# Side-chain swaps in a nanobody against a Por secretion system sorting domain

The surface covered by the nanobody lay across several β-strands and an adjoining loop of its target, the Por secretion system C-terminal sorting domain from *Raineya orbicola*. All structures and outcomes described here reflect a computational model's assessment of the interface, and none was measured in a laboratory.

Target sequence: MYNPVLENWAVERVYPNPAQNKANIDLVALFDENYTIKLFNLQGIEMYEQKGSINKGFNQIEVQFGNNLPKGTYLLLLTTPSQMYQHKLIVQ

Starting nanobody: QVQLVESGGGLVQAGGSLRLSCAASGFTISGYFMYWYRQAPGKEREWVAAIVSDGSSTEYADSVKGRFTISRDNAKNTVYLQMNSLKPEDTAVYYCYVILSGKYWGQGTQVTVSA

Backbone model:
Amino acid sequence: MYNPVLENWAVERVYPNPAQNKANIDLVALFDENYTIKLFNLQGIEMYEQKGSINKGFNQIEVQFGNNLPKGTYLLLLTTPSQMYQHKLIVQ
Amino acid sequence: QVQLVESGGGLVQAGGSLRLSCAASGFTISGYFMYWYRQAPGKEREWVAAIVSDGSSTEYADSVKGRFTISRDNAKNTVYLQMNSLKPEDTAVYYCYVILSGKYWGQGTQVTVSA
Repeated sequence: MYNPVLENWAVERVYPNPAQNKANIDLVALFDENYTIKLFNLQGIEMYEQKGSINKGFNQIEVQFGNNLPKGTYLLLLTTPSQMYQHKLIVQ
Repeated sequence: QVQLVESGGGLVQAGGSLRLSCAASGFTISGYFMYWYRQAPGKEREWVAAIVSDGSSTEYADSVKGRFTISRDNAKNTVYLQMNSLKPEDTAVYYCYVILSGKYWGQGTQVTVSA
């Protein structure tokens, strides 16, 4: 049961929520990593993907999903090799 | 080890009700969206319902709206699907599903609705 996953980063906030065509993730990291962000609709279908880098220290990641994403509730999934984070994102 | 275990399936007559349970282990459901899917014989697995991490929003496939209710009990690490006004077309194996770092499915529970 114990899983000694090395924690690198923590999300401080995701905003705006609701969002229109983009949202920001503020996070703080102990070391550099590459990330993948995915948005899933409520059917669990991946609707958007973005990749980039997390740097040691403060990061503001702009998730630019654009105007073509249907309005609704999405699962925002942020993953790196070390850990993952999920957030409810409302797109209006 | 992430595991989802469904229970509560069975044989029921049309118009009847069943309540499915999905007990999760290996992770705490309180932070994750949880889903129900179903698969009828010879068909693709189809989405049935979703509940967001804090339970504040739910969504349903059109074919089950008004008859099915998804809910969660984070203290019991369990998700439920209350199925009312069951129809023969609801006959399927029902699966609990979660997206973590990967996609995880339960083993399924059979629901059979007789005319």

Residues are numbered sequentially along each chain, rather than by an antibody scheme, and belong to the nanobody unless marked as the target's.

## 1. p.Tyr35Trp and p.Leu100Met

The first variant changed Tyr35 in CDR1 and Leu100 in CDR3, whose contacts were unknown because the starting design could not be placed reliably. Predicted affinity was much higher, and this variant became the current lead. Trp35 lay against the target's Leu42, Gln43 and Gly44 and hydrogen-bonded to that leucine's backbone, while Met100 met target Met84. The broad indole plausibly anchored the target loop, although this comparison could not divide the credit.

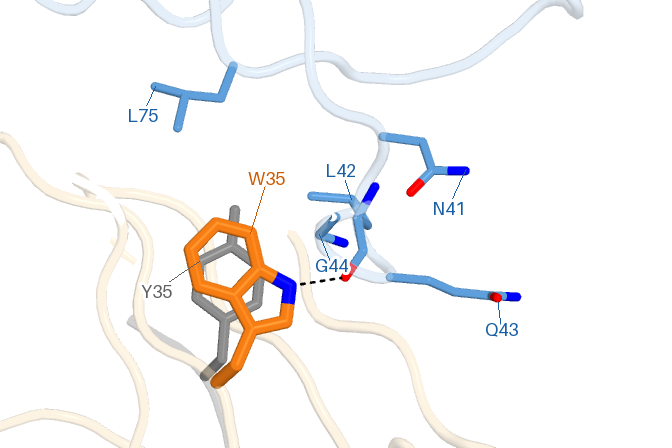
The p.Tyr35Trp swap, with the old side chain gray, the new one orange, and target Asn41, Leu42, Gln43, Gly44 and Leu75 blue. Each close-up shows one of several predicted models, with close polar atoms joined by dashes; the text counts only contacts that most of the models share.

## 2. p.Glu59Asn

Glu59 in CDR2, which rested against target Leu42, was replaced by a shorter, neutral asparagine. The swap was predicted to destabilize the complex and was dropped. Asn59 still reached the same leucine, so the contacts did not explain the loss.

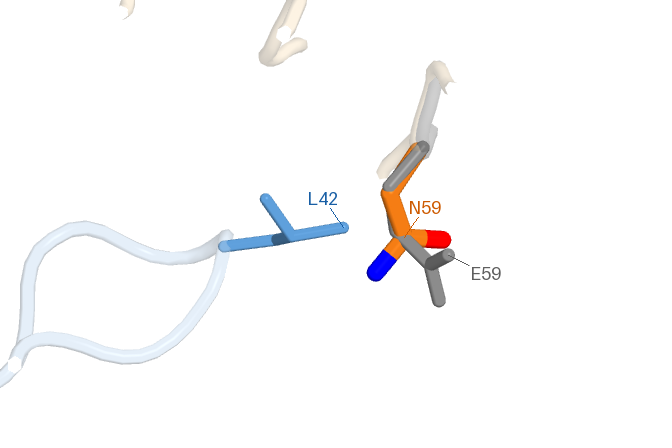
The p.Glu59Asn swap beside target Leu42.

## 3. p.Ala50Glu

Ala50, another CDR2 neighbor of target Leu42, became glutamate. By the model, this variant was far less likely to bind, and the current lead stood. No reliable binding arrangement emerged, probably because a larger, charged group fitted poorly beside the nonpolar leucine.

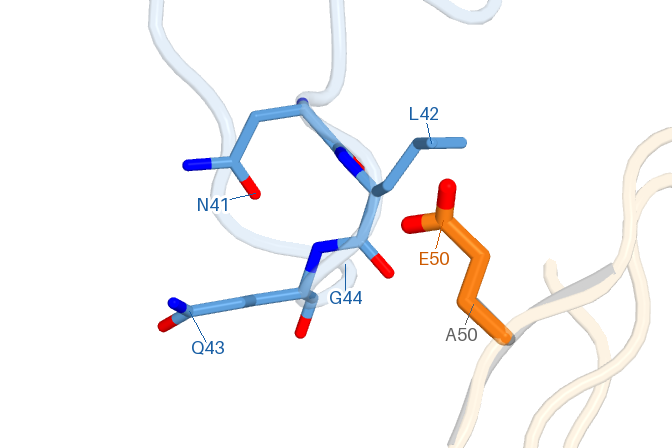
The p.Ala50Glu variant laid onto the earlier design's pose, with target Asn41, Leu42, Gln43 and Gly44.

## 4. p.Ile99Glu

Ile99 in CDR3 contacted target Phe40, Gly44 and Leu75, and its backbone hydrogen-bonded to target Gln86. With glutamate there, predicted affinity was lower, and isoleucine stayed. Glu99 kept its links to target Phe40 and Gln86 but lost the others. A new hydrogen bond from the Phe33 backbone to target Gln86 apparently could not offset the reduced nonpolar packing.

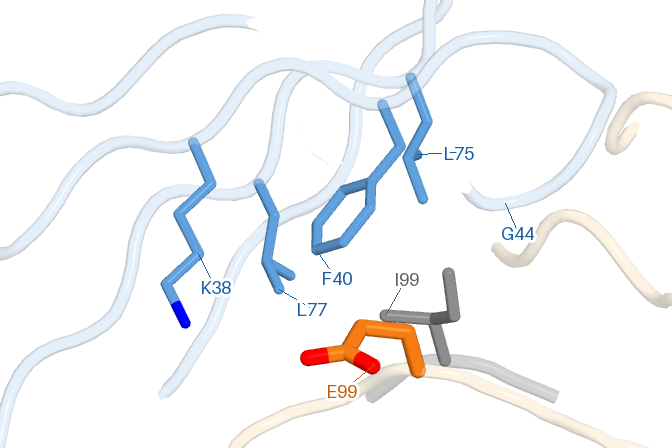
The p.Ile99Glu swap among target Lys38, Phe40, Gly44, Leu75 and Leu77.

## 5. p.Ile99Thr

The same isoleucine, seated against target Phe40, Gly44 and Leu75, was changed to threonine. This was predicted to be severely damaging and was not kept. The model found no dependable placement for the variant. Threonine shares isoleucine's β-branch but is smaller and polar, suggesting that branching alone was insufficient.

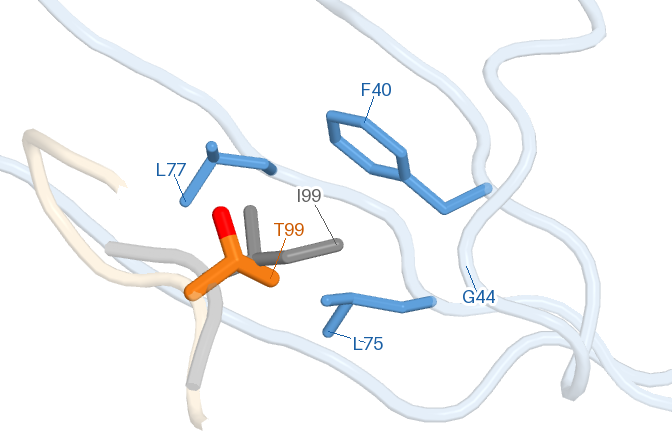
The p.Ile99Thr swap with target Phe40, Gly44, Leu75 and Leu77.

## 6. p.Gly102Arg

Gly102 in CDR3, which had no consistent contact with the target, became arginine. The swap was predicted to stabilize the complex and joined the current lead. Arg102 found no lasting partner either, so any benefit was presumably indirect, perhaps through reduced flexibility of CDR3.

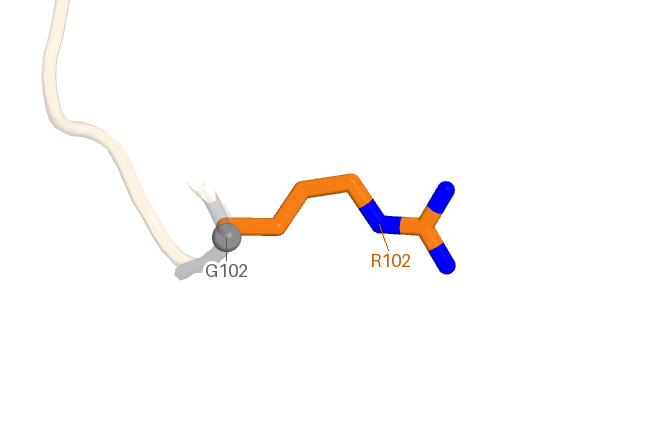
The p.Gly102Arg swap, with no target residue near enough to be drawn.

## 7. p.Tyr32Asn and p.Phe33Tyr

Two CDR1 residues changed together: Tyr32, which touched target Met84 and Gln86, and Phe33, which touched target Leu42, Tyr74, Leu75 and Lys88. Predicted affinity was far lower, and neither swap was retained.

Asn32 hydrogen-bonded to target Gln86 but lacked the former ring's packing. Tyr33 gained a hydrogen bond to the backbone of target Tyr74 and lost target Lys88, while Ile99 parted from target Leu75. The new polar bonds seemed a poor trade for the lost packing, though neither swap could be blamed individually.

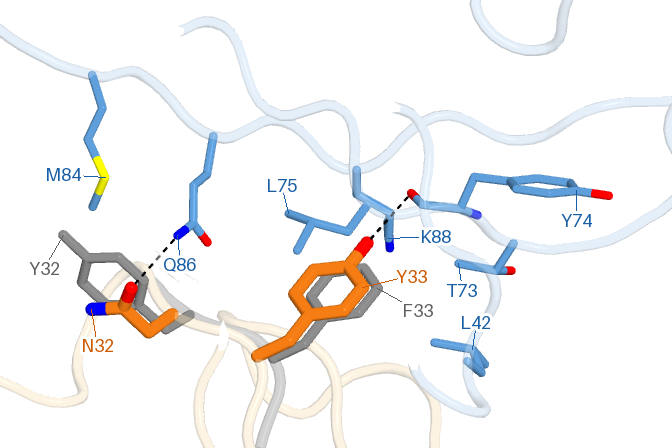
The p.Tyr32Asn and p.Phe33Tyr swaps with target Leu42, Thr73, Tyr74, Leu75, Met84, Gln86 and Lys88.

## 8. p.Gly31Tyr

Tyrosine replaced Gly31, a CDR1 residue that only grazed target Gln86. The model rated this variant less likely to bind, so it was set aside. Tyr31 made the same marginal contact, apparently adding bulk without extending the interface.

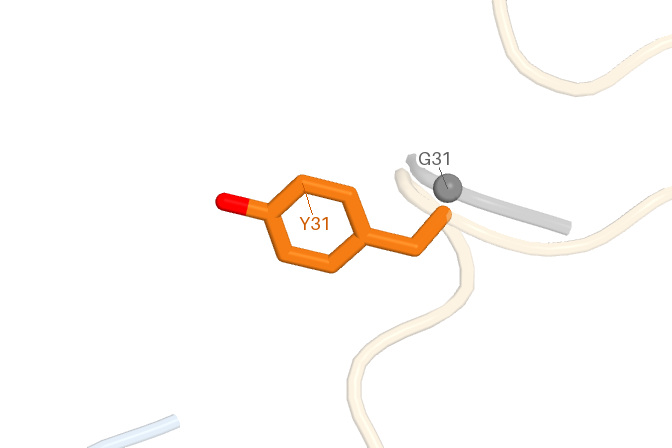
The p.Gly31Tyr swap, with no target residue within drawing range.

## 9. p.Phe33Gln

Phe33, whose contacts spanned target Leu42, Tyr74, Leu75 and Lys88, was exchanged for glutamine. The swap was predicted to destabilize the complex greatly and was discarded. The nanobody could no longer be positioned with confidence. A flexible polar amide was probably a poor substitute for a ring on this largely hydrophobic patch.

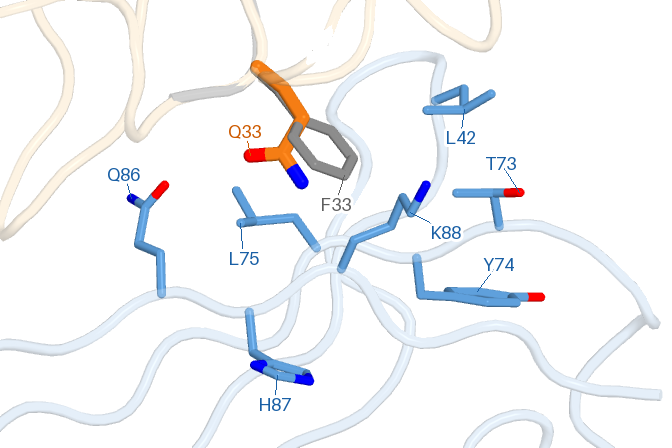
The p.Phe33Gln variant laid onto the earlier design's pose, with target residues including Leu42, Tyr74, Leu75 and Lys88.

## 10. p.Glu59Leu

Glu59, next to target Leu42, was this time changed to leucine. Predicted affinity fell sharply, and glutamate remained. Leu59 preserved the local contact, but Ile99 lost target Leu75. Since asparagine had also scored below glutamate, the negative charge may have mattered in a way the contacts did not reveal.

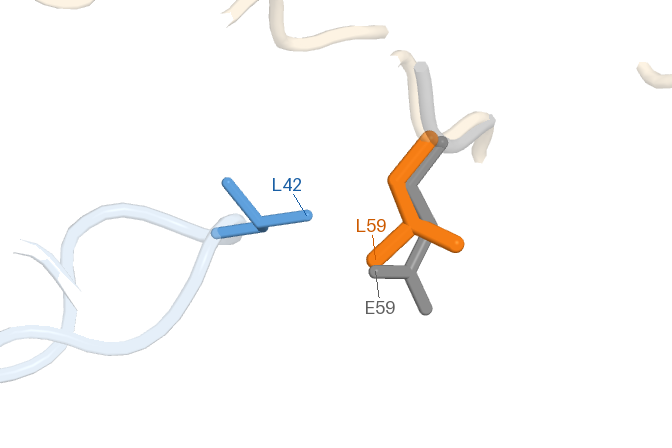
The p.Glu59Leu swap beside target Leu42.

## 11. p.Met100Leu

Met100, which lay against target Met84, was returned to the original leucine. The reversal was predicted to be damaging and was not adopted. Leu100 still touched target Met84, but methionine's longer, unbranched chain may have fitted it better. This variant isolated one of the first two swaps and supported a contribution from Met100 itself.

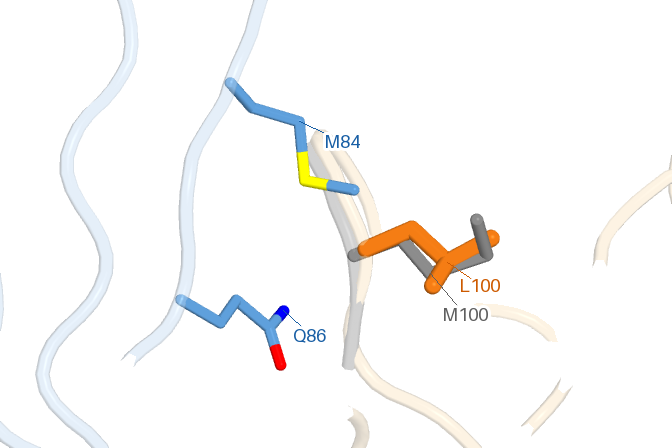
The p.Met100Leu swap with target Met84 and Gln86.

## 12. p.Gly31Thr

Gly31, in glancing contact with target Gln86, became threonine. Predicted affinity was lower, leaving the current lead unchanged. Thr31 likewise only brushed that glutamine. Together with the tyrosine result, this hinted that CDR1 benefited from glycine's backbone freedom.

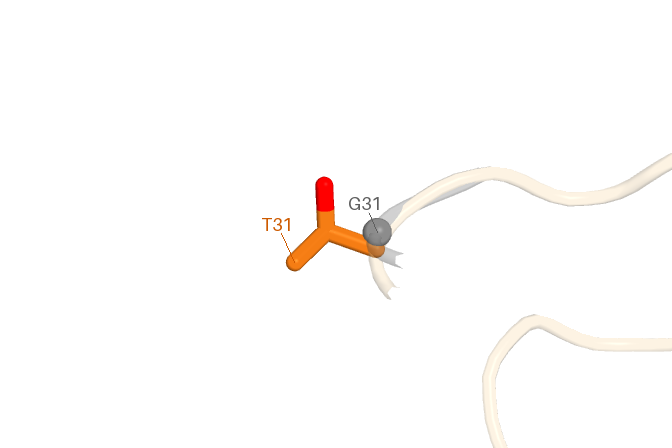
The p.Gly31Thr swap, with no target residue close enough to appear.

## 13. p.Asp54Lys

Asp54 in CDR2 formed a salt bridge with target Lys88, and the swap to lysine reversed its charge. The variant was much less likely to bind, by the model, and was dropped. Lys54 had no persistent target contact, and Ser56 also lost its hydrogen bond to target Lys88. Repulsion between the lysines probably disrupted this polar cluster.

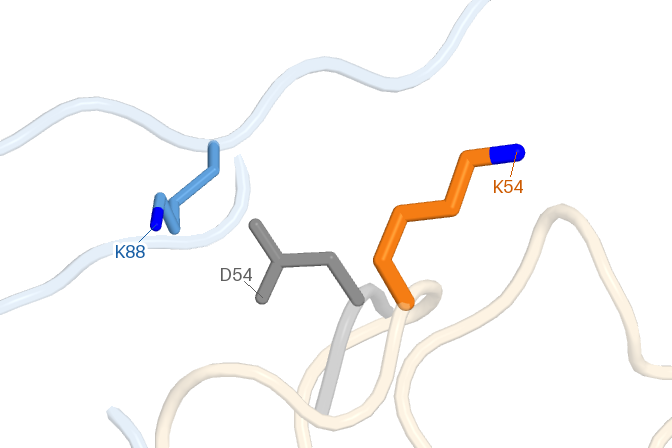
The p.Asp54Lys swap with target Lys88.

## 14. p.Met100Asp

Aspartate replaced Met100, the partner of target Met84. The model predicted strong destabilization of the complex, so methionine stayed. Asp100 only skimmed target Leu77, Met84 and Gln86. A short carboxylate, costly to remove from water, likely could not supply the nonpolar contact that even leucine had kept.

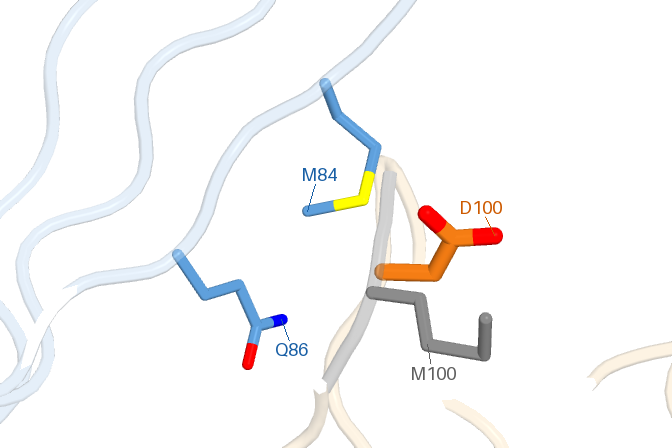
The p.Met100Asp swap with target Met84 and Gln86.

## 15. p.Ile99Leu

Ile99, in contact with target Phe40, Gly44 and Leu75, was changed to its isomer leucine. Predicted affinity declined, and the swap was not carried forward. Leu99 retained only target Phe40 and the backbone hydrogen bond to target Gln86, while Trp35 lost target Gln43. Shape therefore appeared to matter here alongside hydrophobicity.

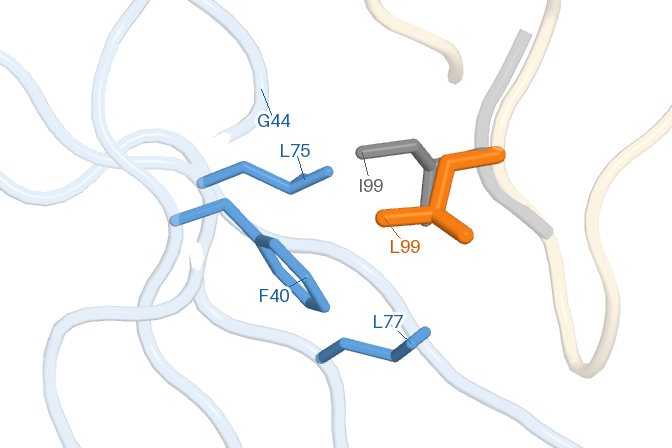
The p.Ile99Leu swap with target Phe40, Gly44, Leu75 and Leu77.

## 16. p.Ser57Thr

Ser57 in CDR2, which lightly touched target Thr73, became threonine. The swap was predicted to be advantageous and entered the current lead. Thr57 brushed both target Leu42 and Thr73. Its extra methyl group may have filled space at the interface rim, though such faint contacts offered only a partial explanation.

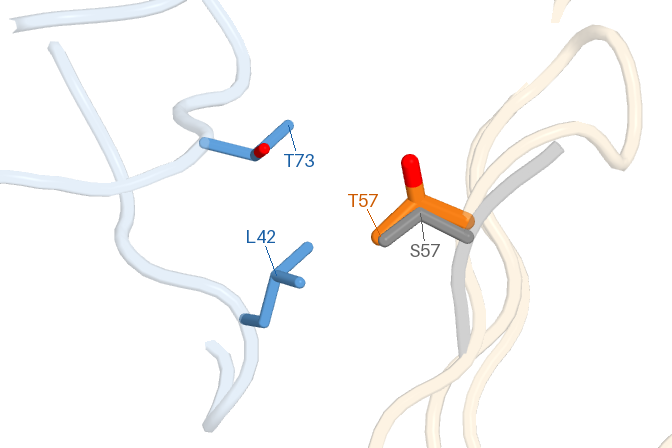
The p.Ser57Thr swap with target Leu42 and Thr73.

## The resulting design

The best design combined p.Tyr35Trp, p.Ser57Thr, p.Leu100Met and p.Gly102Arg. It had a confidently modelled interface and far higher predicted affinity than the starting nanobody.

Final sequence: QVQLVESGGGLVQAGGSLRLSCAASGFTISGYFMWWYRQAPGKEREWVAAIVSDGSTTEYADSVKGRFTISRDNAKNTVYLQMNSLKPEDTAVYYCYVIMSRKYWGQGTQVTVSA

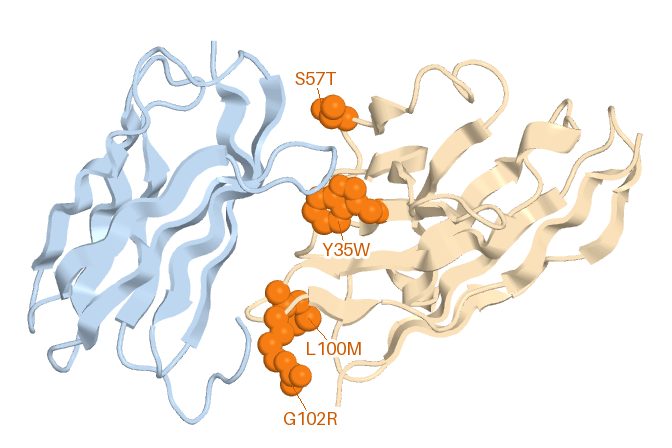
The whole final complex, with the target pale blue, the nanobody pale orange and the side chains that differ from the start as orange spheres.

## What the target asked of a binder

The predictions favored aromatic residues around the target's Leu42–Gly44 loop, where Trp35 and the framework residues Tyr37 and Trp47 hydrogen-bonded to the target backbone. A small, nonpolar Ala50 suited the space beside target Leu42. Over the strands, they favored closely fitting hydrophobic side chains: Phe33 against target Tyr74 and Leu75, Ile99 against target Phe40 and Leu75, and Tyr32 and Met100 against target Met84. Target Lys88 was best served by an acidic Asp54, supported by Val52 and Ser56. Glycine at 31, threonine at 57, glutamate at 59 and arginine at 102 were also preferred, for less evident reasons.

The predictions argued against charged or polar replacements at positions 33, 50, 99 and 100, a positive charge facing target Lys88, and giving up aromatic packing for extra hydrogen bonds. Even leucine fell short at 99 and 100, so the favored side chains there had to match the target in shape as well as in hydrophobicity.